The surface this antibody Fv covers on its target, an RNA polymerase sigma factor, is mostly helical, with stretches of loop and a mix of hydrophobic and charged side chains. Nothing here was assayed: structures and binding effects alike are a model's predictions.

Target: MGASTNKPDQHLRYEAQYKLDGPDGVKALLADYTTLRQRRFLGDMAACDILIDLERAIELAALTGKQYKALRLVYFDDLSQTQAGASLGVRQDVVAQHIAVAVNKIADIYYYWASHGEGYGYTKGAI

Starting antibody: VH: EVQLVESGGGLVKPGGSLRLSCAASGFTSPNPLIHWVRQTPEKRLEWVATIRLGTGDTYFPDSVKGRFTISRDNAKNSLYLQMNSLRAEDTAVYYCARLYYSFDGRTRGYKAVWGQGTTVTVSS VL: DIVMTQTPLSLSVTPGQPASISCKSSQRLTTFFGRNALNWYLQKPGQSPQLLIYYASSRASGVPDRFSGSGSGTDFTLKISRVEAEDVGVYYCMQTLVVEPTFGGGTKVEIK

Computed backbone of the complex, before any changes:
């Protein structure tokens, strides 16, 4: 690393940890939601920041009704994808597809923020 | 400031086609969502179509899917709602609308911009 | 699809008296982050809809404080503390949880 390398800001550490510009990082963040809520309750400002950003990213992603419900059932209601499928009246692979699209839409919001900030250009799946 | 103006409404026979226009300006986001919402004679508001301008993604309810499409002409800052196979139940005032939350600190909050509406009558 | 059920269908109010409008959704509109994805609109005669309340309880810019919104989950209420002649029109609730907006059936408010 060159002499110009800077240490990450504490408020940005979770973004580097989760690699939120890709679907795996977004899934990891969603899976850790309860832990991050507890850290926020205990005064962790970086946890406050990443949870606020997650709420904004989900709003900007403009998920369809099926995408939103699949995400909620699996990541917030702790259903298996099969159980979520029963709730939605579809097969498990359809639930997996809804989640994949939802997570990619969310990751595209984070890609915009890392590259352009709010209100800048759009690529496939970004805001 | 966002401004939306609809045009192209009129009288058309069942089975006919009509193209509505929405002249759209003043967006501060590069990828806004624009909705078409219609108001029936019974004063019900019904969602008809949505386009995300940056990606071109479109969304339609089952009631119009396959009959309605959206296109845009960036040179004219216009959106078009192409309505085919029109039915009597498609009779309504058609609005285009920008319904969104602004994260701008000076104007933070939910915003709603509706055009004035254009009337479509589908009748024998 | 998220179905929005609004009651009453119409309301005739003596000027200066309160009014209350109910909106129920077929699914929870309170997000995991605690936001209520529910807006209220008023359409005055001859006009386009105008935003009154967003996030169930936040008044839009320029909306008088006699308008208030409350509720969470699936049950929401719009109250007008003292109805005035300019409040006549049709009131709609709308969910904003997902990209496909859906509306309540409307409540016509008139002065008797």
């Amino acid at each position: 690393m060159g002499a110009s390398t800077n240490k990450p800001d504490q408020h940005l550490r979770y973004e580097a940890q989760y690699k939120l510009d890709g679907p795996d990082g977004v899934k990891a963040l969603l899976a850790d939601y309860t832990t991050l809520r507890q850290r926020r309750f205990l005064g962790d400002m970086a946890a406050c920041d990443i949870l606020i950003d997650l709420e904004r990213a989900i709003e900007l992603a403009a998920l369809t009704g099926k995408q939103y419900k699949a995400l909620r059932l699996v990541y917030f209601d702790d259903l298996s994808q099969t159980q979520a499928g029963a709730s939605l009246g579809v097969r498990q692979d359809v639930v997996a597809q809804h989640i994949a699209v939802a997570v990619n839409k969310i990751a595209d919001i984070y890609y915009y923020w890392a590259s352009h900030g709010e209100g800048y250009g759009y690529t496939k799946g970004a805001i | 400031e966002v401004q939306l103006v609809e045009s192209g409404g009129g009288l058309v026979k069942p089975g006919g086609s009509l193209r509505l226009s929405c002249a759209a300006s003043g967006f501060t986001s590069p990828n806004p969502l624009i909705h078409w919402v219609r108001q029936t004679p019974e004063k019900r508001l019904e969602w008809v179509a949505t386009i995300r301008l940056g990606t071109g993604d479109t969304y339609f309810p089952d009631s119009v899917k396959g009959r309605f499409t959206i296109s845009r002409d960036n040179a004219k800052n216009s959106l078009y709602l192409q309505m085919n196979s029109l039915r009597a139940e498609d009779t309504a005032v058609y609005y285009c609308a920008r319904l969104y939350y602004s994260f701008d600190g000076r104007t933070r909050g939910y915003k709603a911009v509706w055009g004035q509406g254009t009337t479509v009558t589908v009748s024998s | 699809d998220i179905v929005m059920t609004q009651t009453p269908l119409s309301l005739s109010v003596t000027p200066g008296q309160p009014a209350s409008i109910s909106c129920k959704s077929s699914q929870r509109l309170t997000t995991f982050f605690g936001r209520n994805a529910l807006n209220w609109y008023l359409q005055k005669p001859g006009q386009s809809p105008q935003l009154l309340i967003y996030y169930a309880s936040s008044r839009a810019s320029g909306v008088p404080d006699r308008f208030s919104g409350s509720g969470s989950g699936t049950d929401f209420t719009l109250k007008i503390s003292r109805v005035e002649a300019e409040d006549v029109g049709v009131y709609y609730c709308m969910q904003t949880l997902v990209v496909e907006p859906t509306f309540g059936g409307g409540t016509k408010v008139e002065i008797k």

Numbering runs sequentially along each chain, not by an antibody scheme. Each variant is compared with the parent sequence, the best design so far, and its mutations are kept only if it improves on that parent.

Does heavy-chain L33→F weaken the interaction with the target?

Result: Yes, the predicted interaction is much weaker. This CDR-H1 leucine only grazes target A62, and with phenylalanine the antibody cannot be placed reliably. The ring may need more room than the site offers.

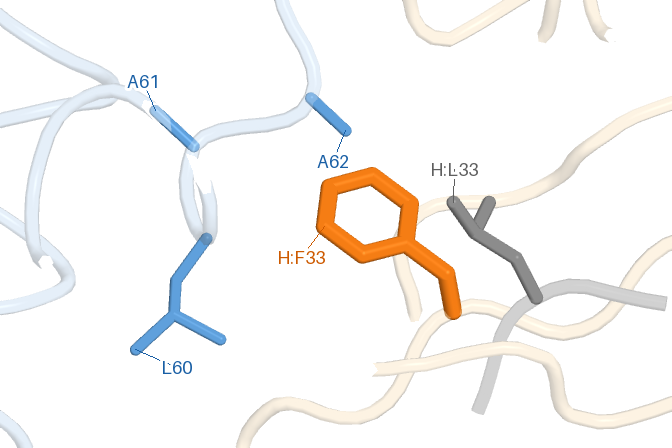
Heavy-chain L33→F near target L60, A61 and A62, with the old side chain gray, the new one orange and target residues blue. Here and below, any dashes link polar atoms that lie close in one sampled model; a bond that most other predictions lack is treated as absent in the text.

Is the light-chain R35→T variant going to bind worse?

Result: No, it is expected to bind about equally. In CDR-L1, arginine lies against target E55 and forms a salt bridge with it. Threonine hydrogen-bonds to the same glutamate, which apparently compensates.

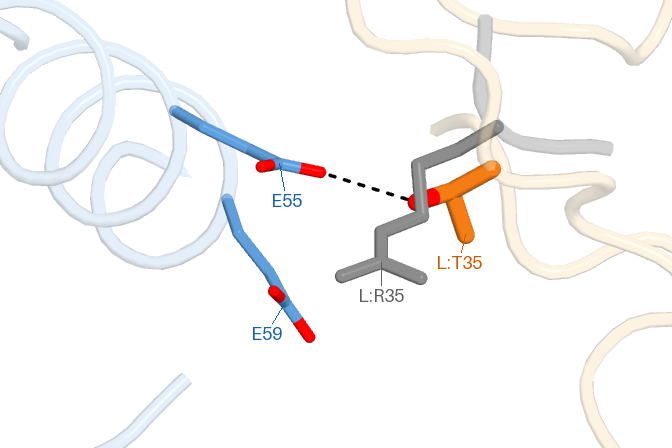
Light-chain R35→T beside target E55 and E59.

Do heavy-chain T28→I and Y59→R together raise, lower or preserve binding?

Result: They lower predicted binding sharply. The CDR-H1 threonine has no lasting contact, while the CDR-H2 tyrosine rests on target T64. Losing that packing is a plausible cause, but the variant has no dependable structure and neither mutation is tested alone.

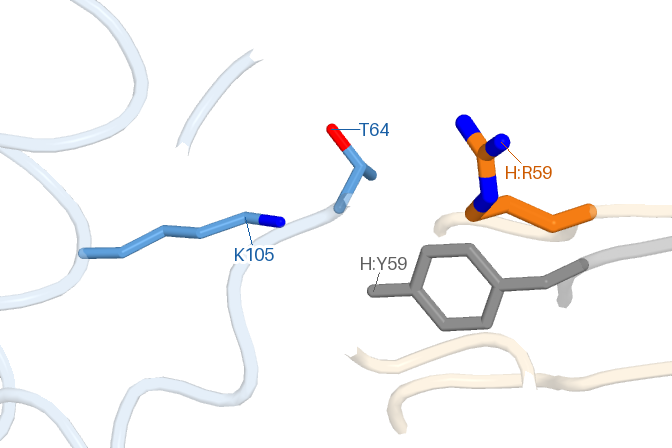
Heavy-chain Y59→R beside target T64 and K105.

Does pairing heavy-chain R52→I with light-chain L97→F weaken the interaction?

Result: Yes, greatly, according to the model. The CDR-H2 arginine hydrogen-bonds to the backbone of target L60, and the CDR-L3 leucine meets target Y68. An isoleucine side chain cannot make that bond, but with the new placement uncertain, either mutation could be responsible.

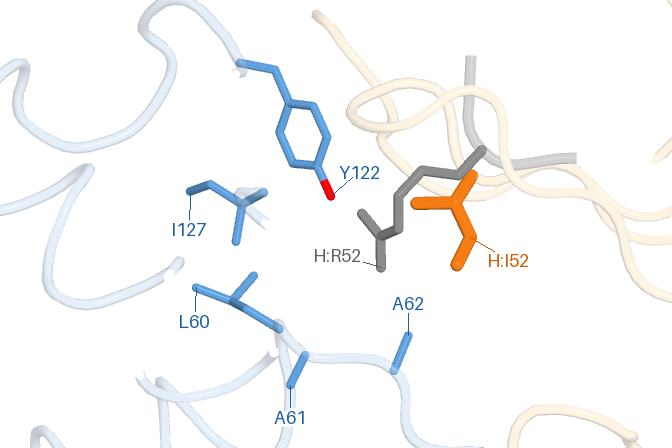
Heavy-chain R52→I, overlaid on the parent's pose, near target L60, A61 and A62.

Will the light-chain F33→K variant bind worse?

Result: Yes, predicted binding is worse. This CDR-L1 phenylalanine nestles among target Y33, L54, E55 and I58. The lysine variant yields no trustworthy arrangement, perhaps because a charged side chain suits this largely hydrophobic patch poorly.

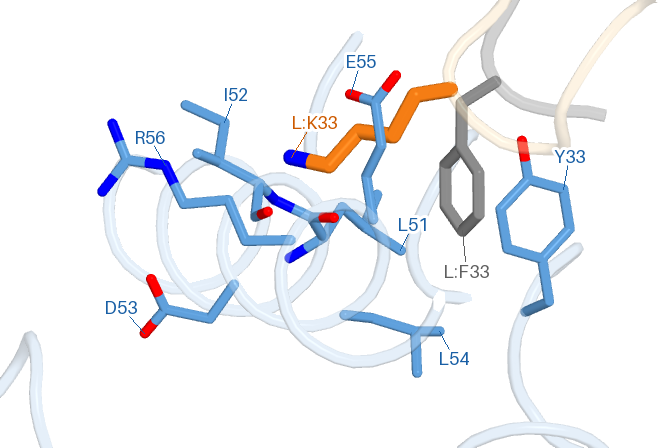
Light-chain F33→K, overlaid on the parent's pose, near target Y33, L54 and E55.

Is binding raised, lowered or preserved by heavy-chain Y59→V with light-chain L97→Y?

Result: Computed binding is much lower. The side chain against target T64 shrinks, while the one against target Y68 grows. Lost packing or crowding could each matter, but the modelled complex is too uncertain to tell.

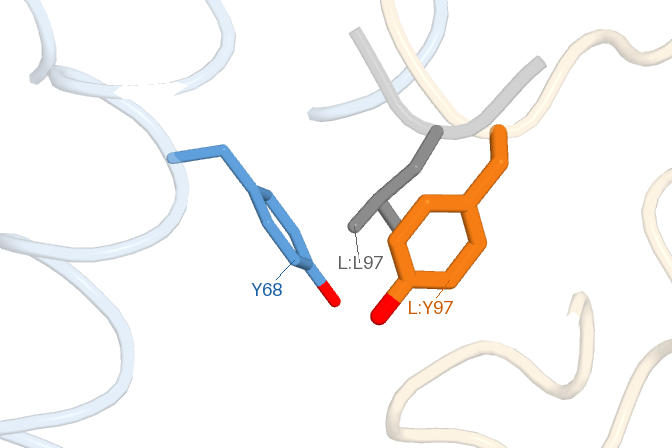
Light-chain L97→Y beside target Y68.

Does heavy-chain D104→Y weaken the interaction?

Result: No, the predicted interaction tightens, and this variant becomes the parent sequence. The CDR-H3 aspartate has no consistent partner; tyrosine brushes target E118, and the antibody shifts position. Removing a negative charge near a glutamate may help, though so light a contact hardly explains the gain.

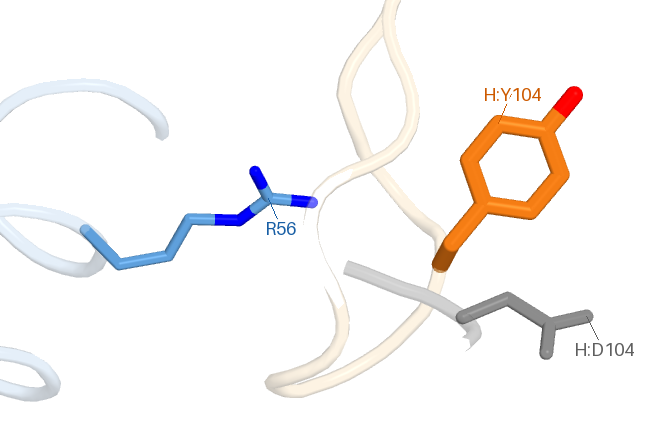
Heavy-chain D104→Y near target R56, with the previous antibody overlaid on the new pose.

Is the light-chain V98→L variant going to bind worse?

Result: Yes, it is expected to bind worse. In CDR-L3, valine fits against target T64, G65 and Y68. Leucine loses target T64, and nearby light-chain E100 loses both its packing there and its hydrogen bond to the target G65 backbone. The longer side chain seems to disturb the loop's fit.

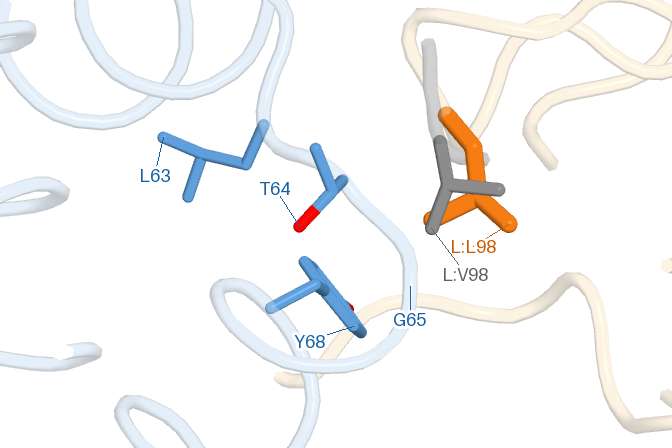
Light-chain V98→L beside target T64, G65 and Y68.

Does light-chain F33→R raise, lower or preserve binding?

Result: It lowers predicted binding steeply. Arginine gives up the ring's contacts with target Y33, L54 and I58, touches target I52 and forms a salt bridge with target E55, but approaches the like charge of target R40. Light-chain F32 also loses its backbone hydrogen bond to target Y33. New contacts, here and elsewhere, apparently cannot replace the aromatic packing.

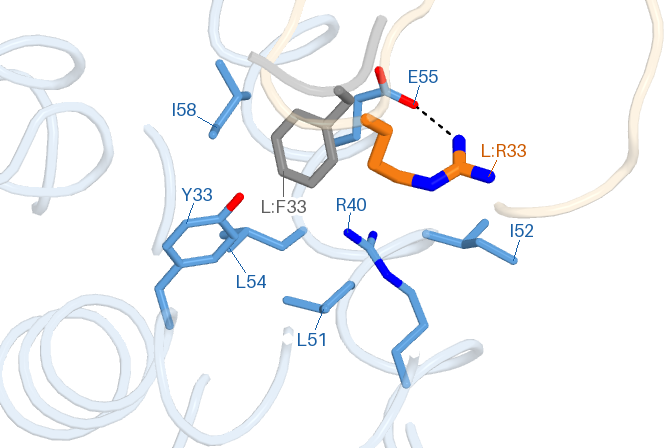
Light-chain F33→R among target Y33, R40, I52, E55 and I58.

Do light-chain L97→I and V98→D weaken the interaction?

Result: Yes, the modelled interaction weakens. Isoleucine still meets target Y68, but aspartate keeps only target G65 of valine's partners. The antibody shifts, bringing heavy-chain Y104 against target Y120, while light-chain E100 again releases target T64 and G65. The resemblance to light-chain V98→L points to the aspartate without proving it.

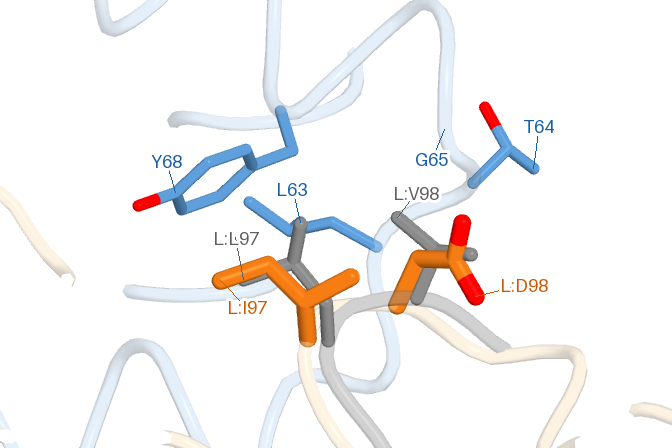
Light-chain L97→I and V98→D beside target T64, G65 and Y68.

Will the light-chain F32→G variant bind worse?

Result: No, it is predicted to bind better, and becomes the parent sequence. In the outgoing parent, this CDR-L1 ring contacts target I58, Y68, R72 and F76. Glycine keeps only the backbone hydrogen bond to target Y33, but light-chain F33 now reaches target F76. The bulky ring may have obstructed its neighbour.

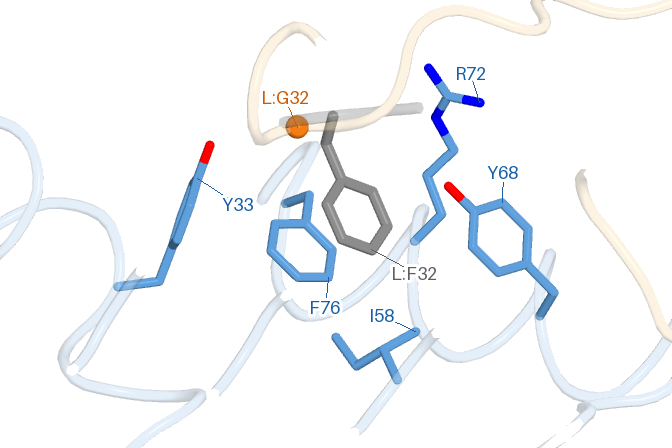
Light-chain F32→G among target Y33, I58, Y68, R72 and F76.

Do heavy-chain Y100→F and light-chain G32→P raise, lower or preserve binding?

Result: They raise predicted binding, and both join the parent sequence. Proline retains glycine's backbone hydrogen bond and adds packing against target R72 and F76, perhaps also stiffening the loop. Neither ring at heavy-chain 100 in CDR-H3 steadily touches the target, yet heavy-chain R106 gains a hydrogen bond to target H11 and packing with target D53 and Y120. The credit cannot be assigned to either mutation alone.

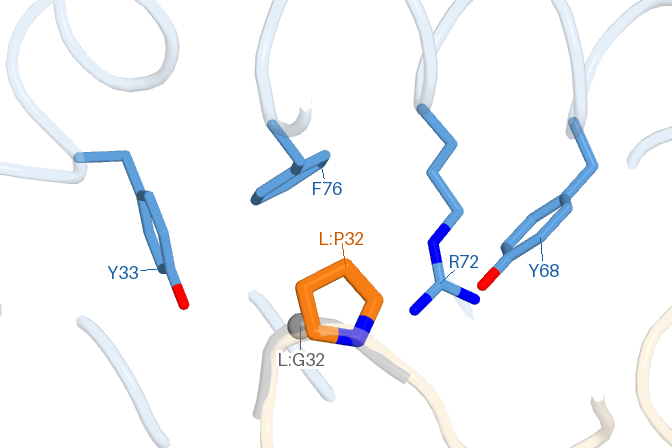
Light-chain G32→P among target Y33, Y68, R72 and F76.

Does combining light-chain R35→Y and V98→H weaken the interaction?

Result: Yes, severely, by prediction. Tyrosine cannot keep arginine's salt bridge to target E55, and histidine may be too large for valine's place against target T64, G65 and Y68. No reliable structure emerges to separate these possibilities.

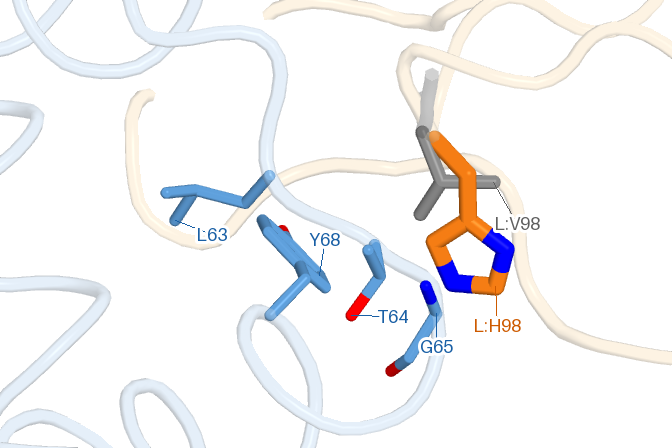
Light-chain V98→H, overlaid on the parent's pose, near target T64, G65 and Y68.

Is a variant with light-chain L97→W and V99→W going to bind worse?

Result: Yes, it is expected to bind far worse. The leucine contacts target Y68, while the valine lies along target A62, L63 and T64, hydrogen-bonding backbone to backbone with target L63. Tryptophans probably crowd this close CDR-L3 fit, although the model cannot settle where the variant sits.

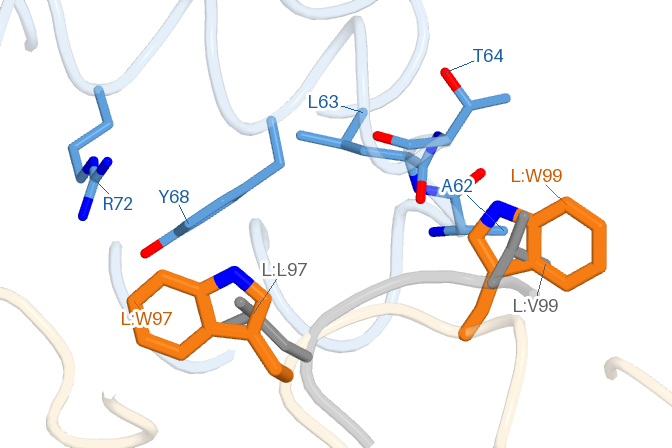
Light-chain L97→W and V99→W near target A62, L63, T64 and Y68.

Does heavy-chain S29→Y raise, lower or preserve binding?

Result: It roughly preserves computed binding, so the parent sequence stands. The CDR-H1 serine has no stable contact. Tyrosine reaches target Y112, but heavy-chain R106 loses its packing with target D53, and the two changes may cancel.

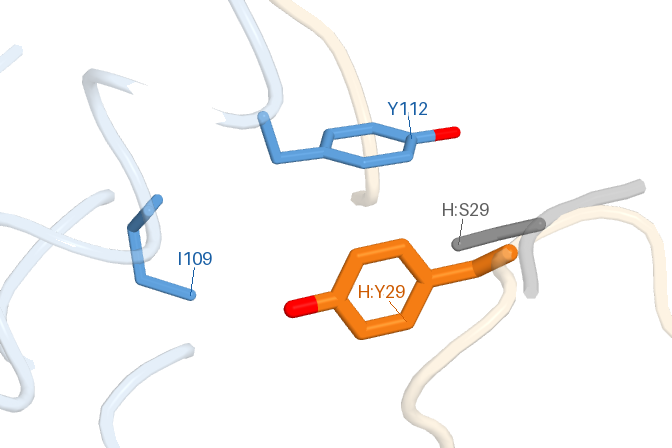
Heavy-chain S29→Y beside target I109 and Y112.

The best design overall carries heavy-chain Y100→F and D104→Y and light-chain F32→P, and is predicted to bind far better than the starting antibody.

Best design: VH: EVQLVESGGGLVKPGGSLRLSCAASGFTSPNPLIHWVRQTPEKRLEWVATIRLGTGDTYFPDSVKGRFTISRDNAKNSLYLQMNSLRAEDTAVYYCARLFYSFYGRTRGYKAVWGQGTTVTVSS VL: DIVMTQTPLSLSVTPGQPASISCKSSQRLTTPFGRNALNWYLQKPGQSPQLLIYYASSRASGVPDRFSGSGSGTDFTLKISRVEAEDVGVYYCMQTLVVEPTFGGGTKVEIK

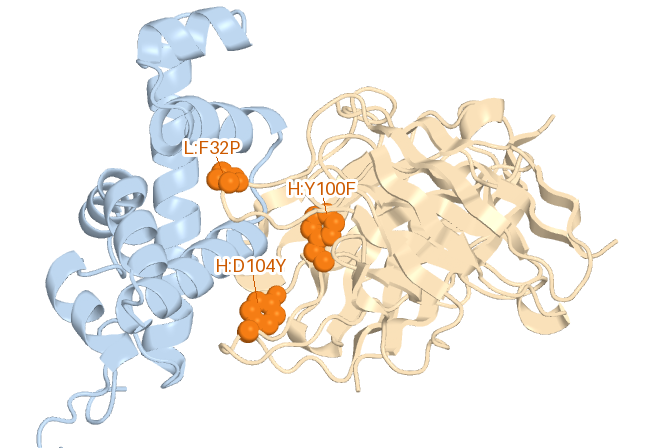
The whole final complex, with the target pale blue, the antibody pale orange and side chains that differ from the start as orange spheres.

What, then, does this target want? In the confidently modelled final interface, CDR-L1, CDR-L3 and CDR-H3 supply most of the contact. The predictions favor an aromatic ring at light-chain 33, against target Y33, L51, L54, I58 and F76, with a compact proline or glycine at light-chain 32. Arginine or threonine at light-chain 35 can partner target E55. Along target A62 to Y68, they favor the modest aliphatic side chains of light-chain L97, V98 and V99, with light-chain E100 bonding to the target backbone. In CDR-H3, they favor tyrosine over aspartate at heavy-chain 104, which ends up against target L60 and Y112, while heavy-chain R106 forms salt bridges with target E15 and D53.

The predictions argue against positive charge at light-chain 33, phenylalanine at heavy-chain 33 and a longer side chain at light-chain 98. On the weaker evidence of paired mutations, they also discourage aromatic or acidic replacements within light-chain 97 to 99, and giving up heavy-chain R52 or Y59.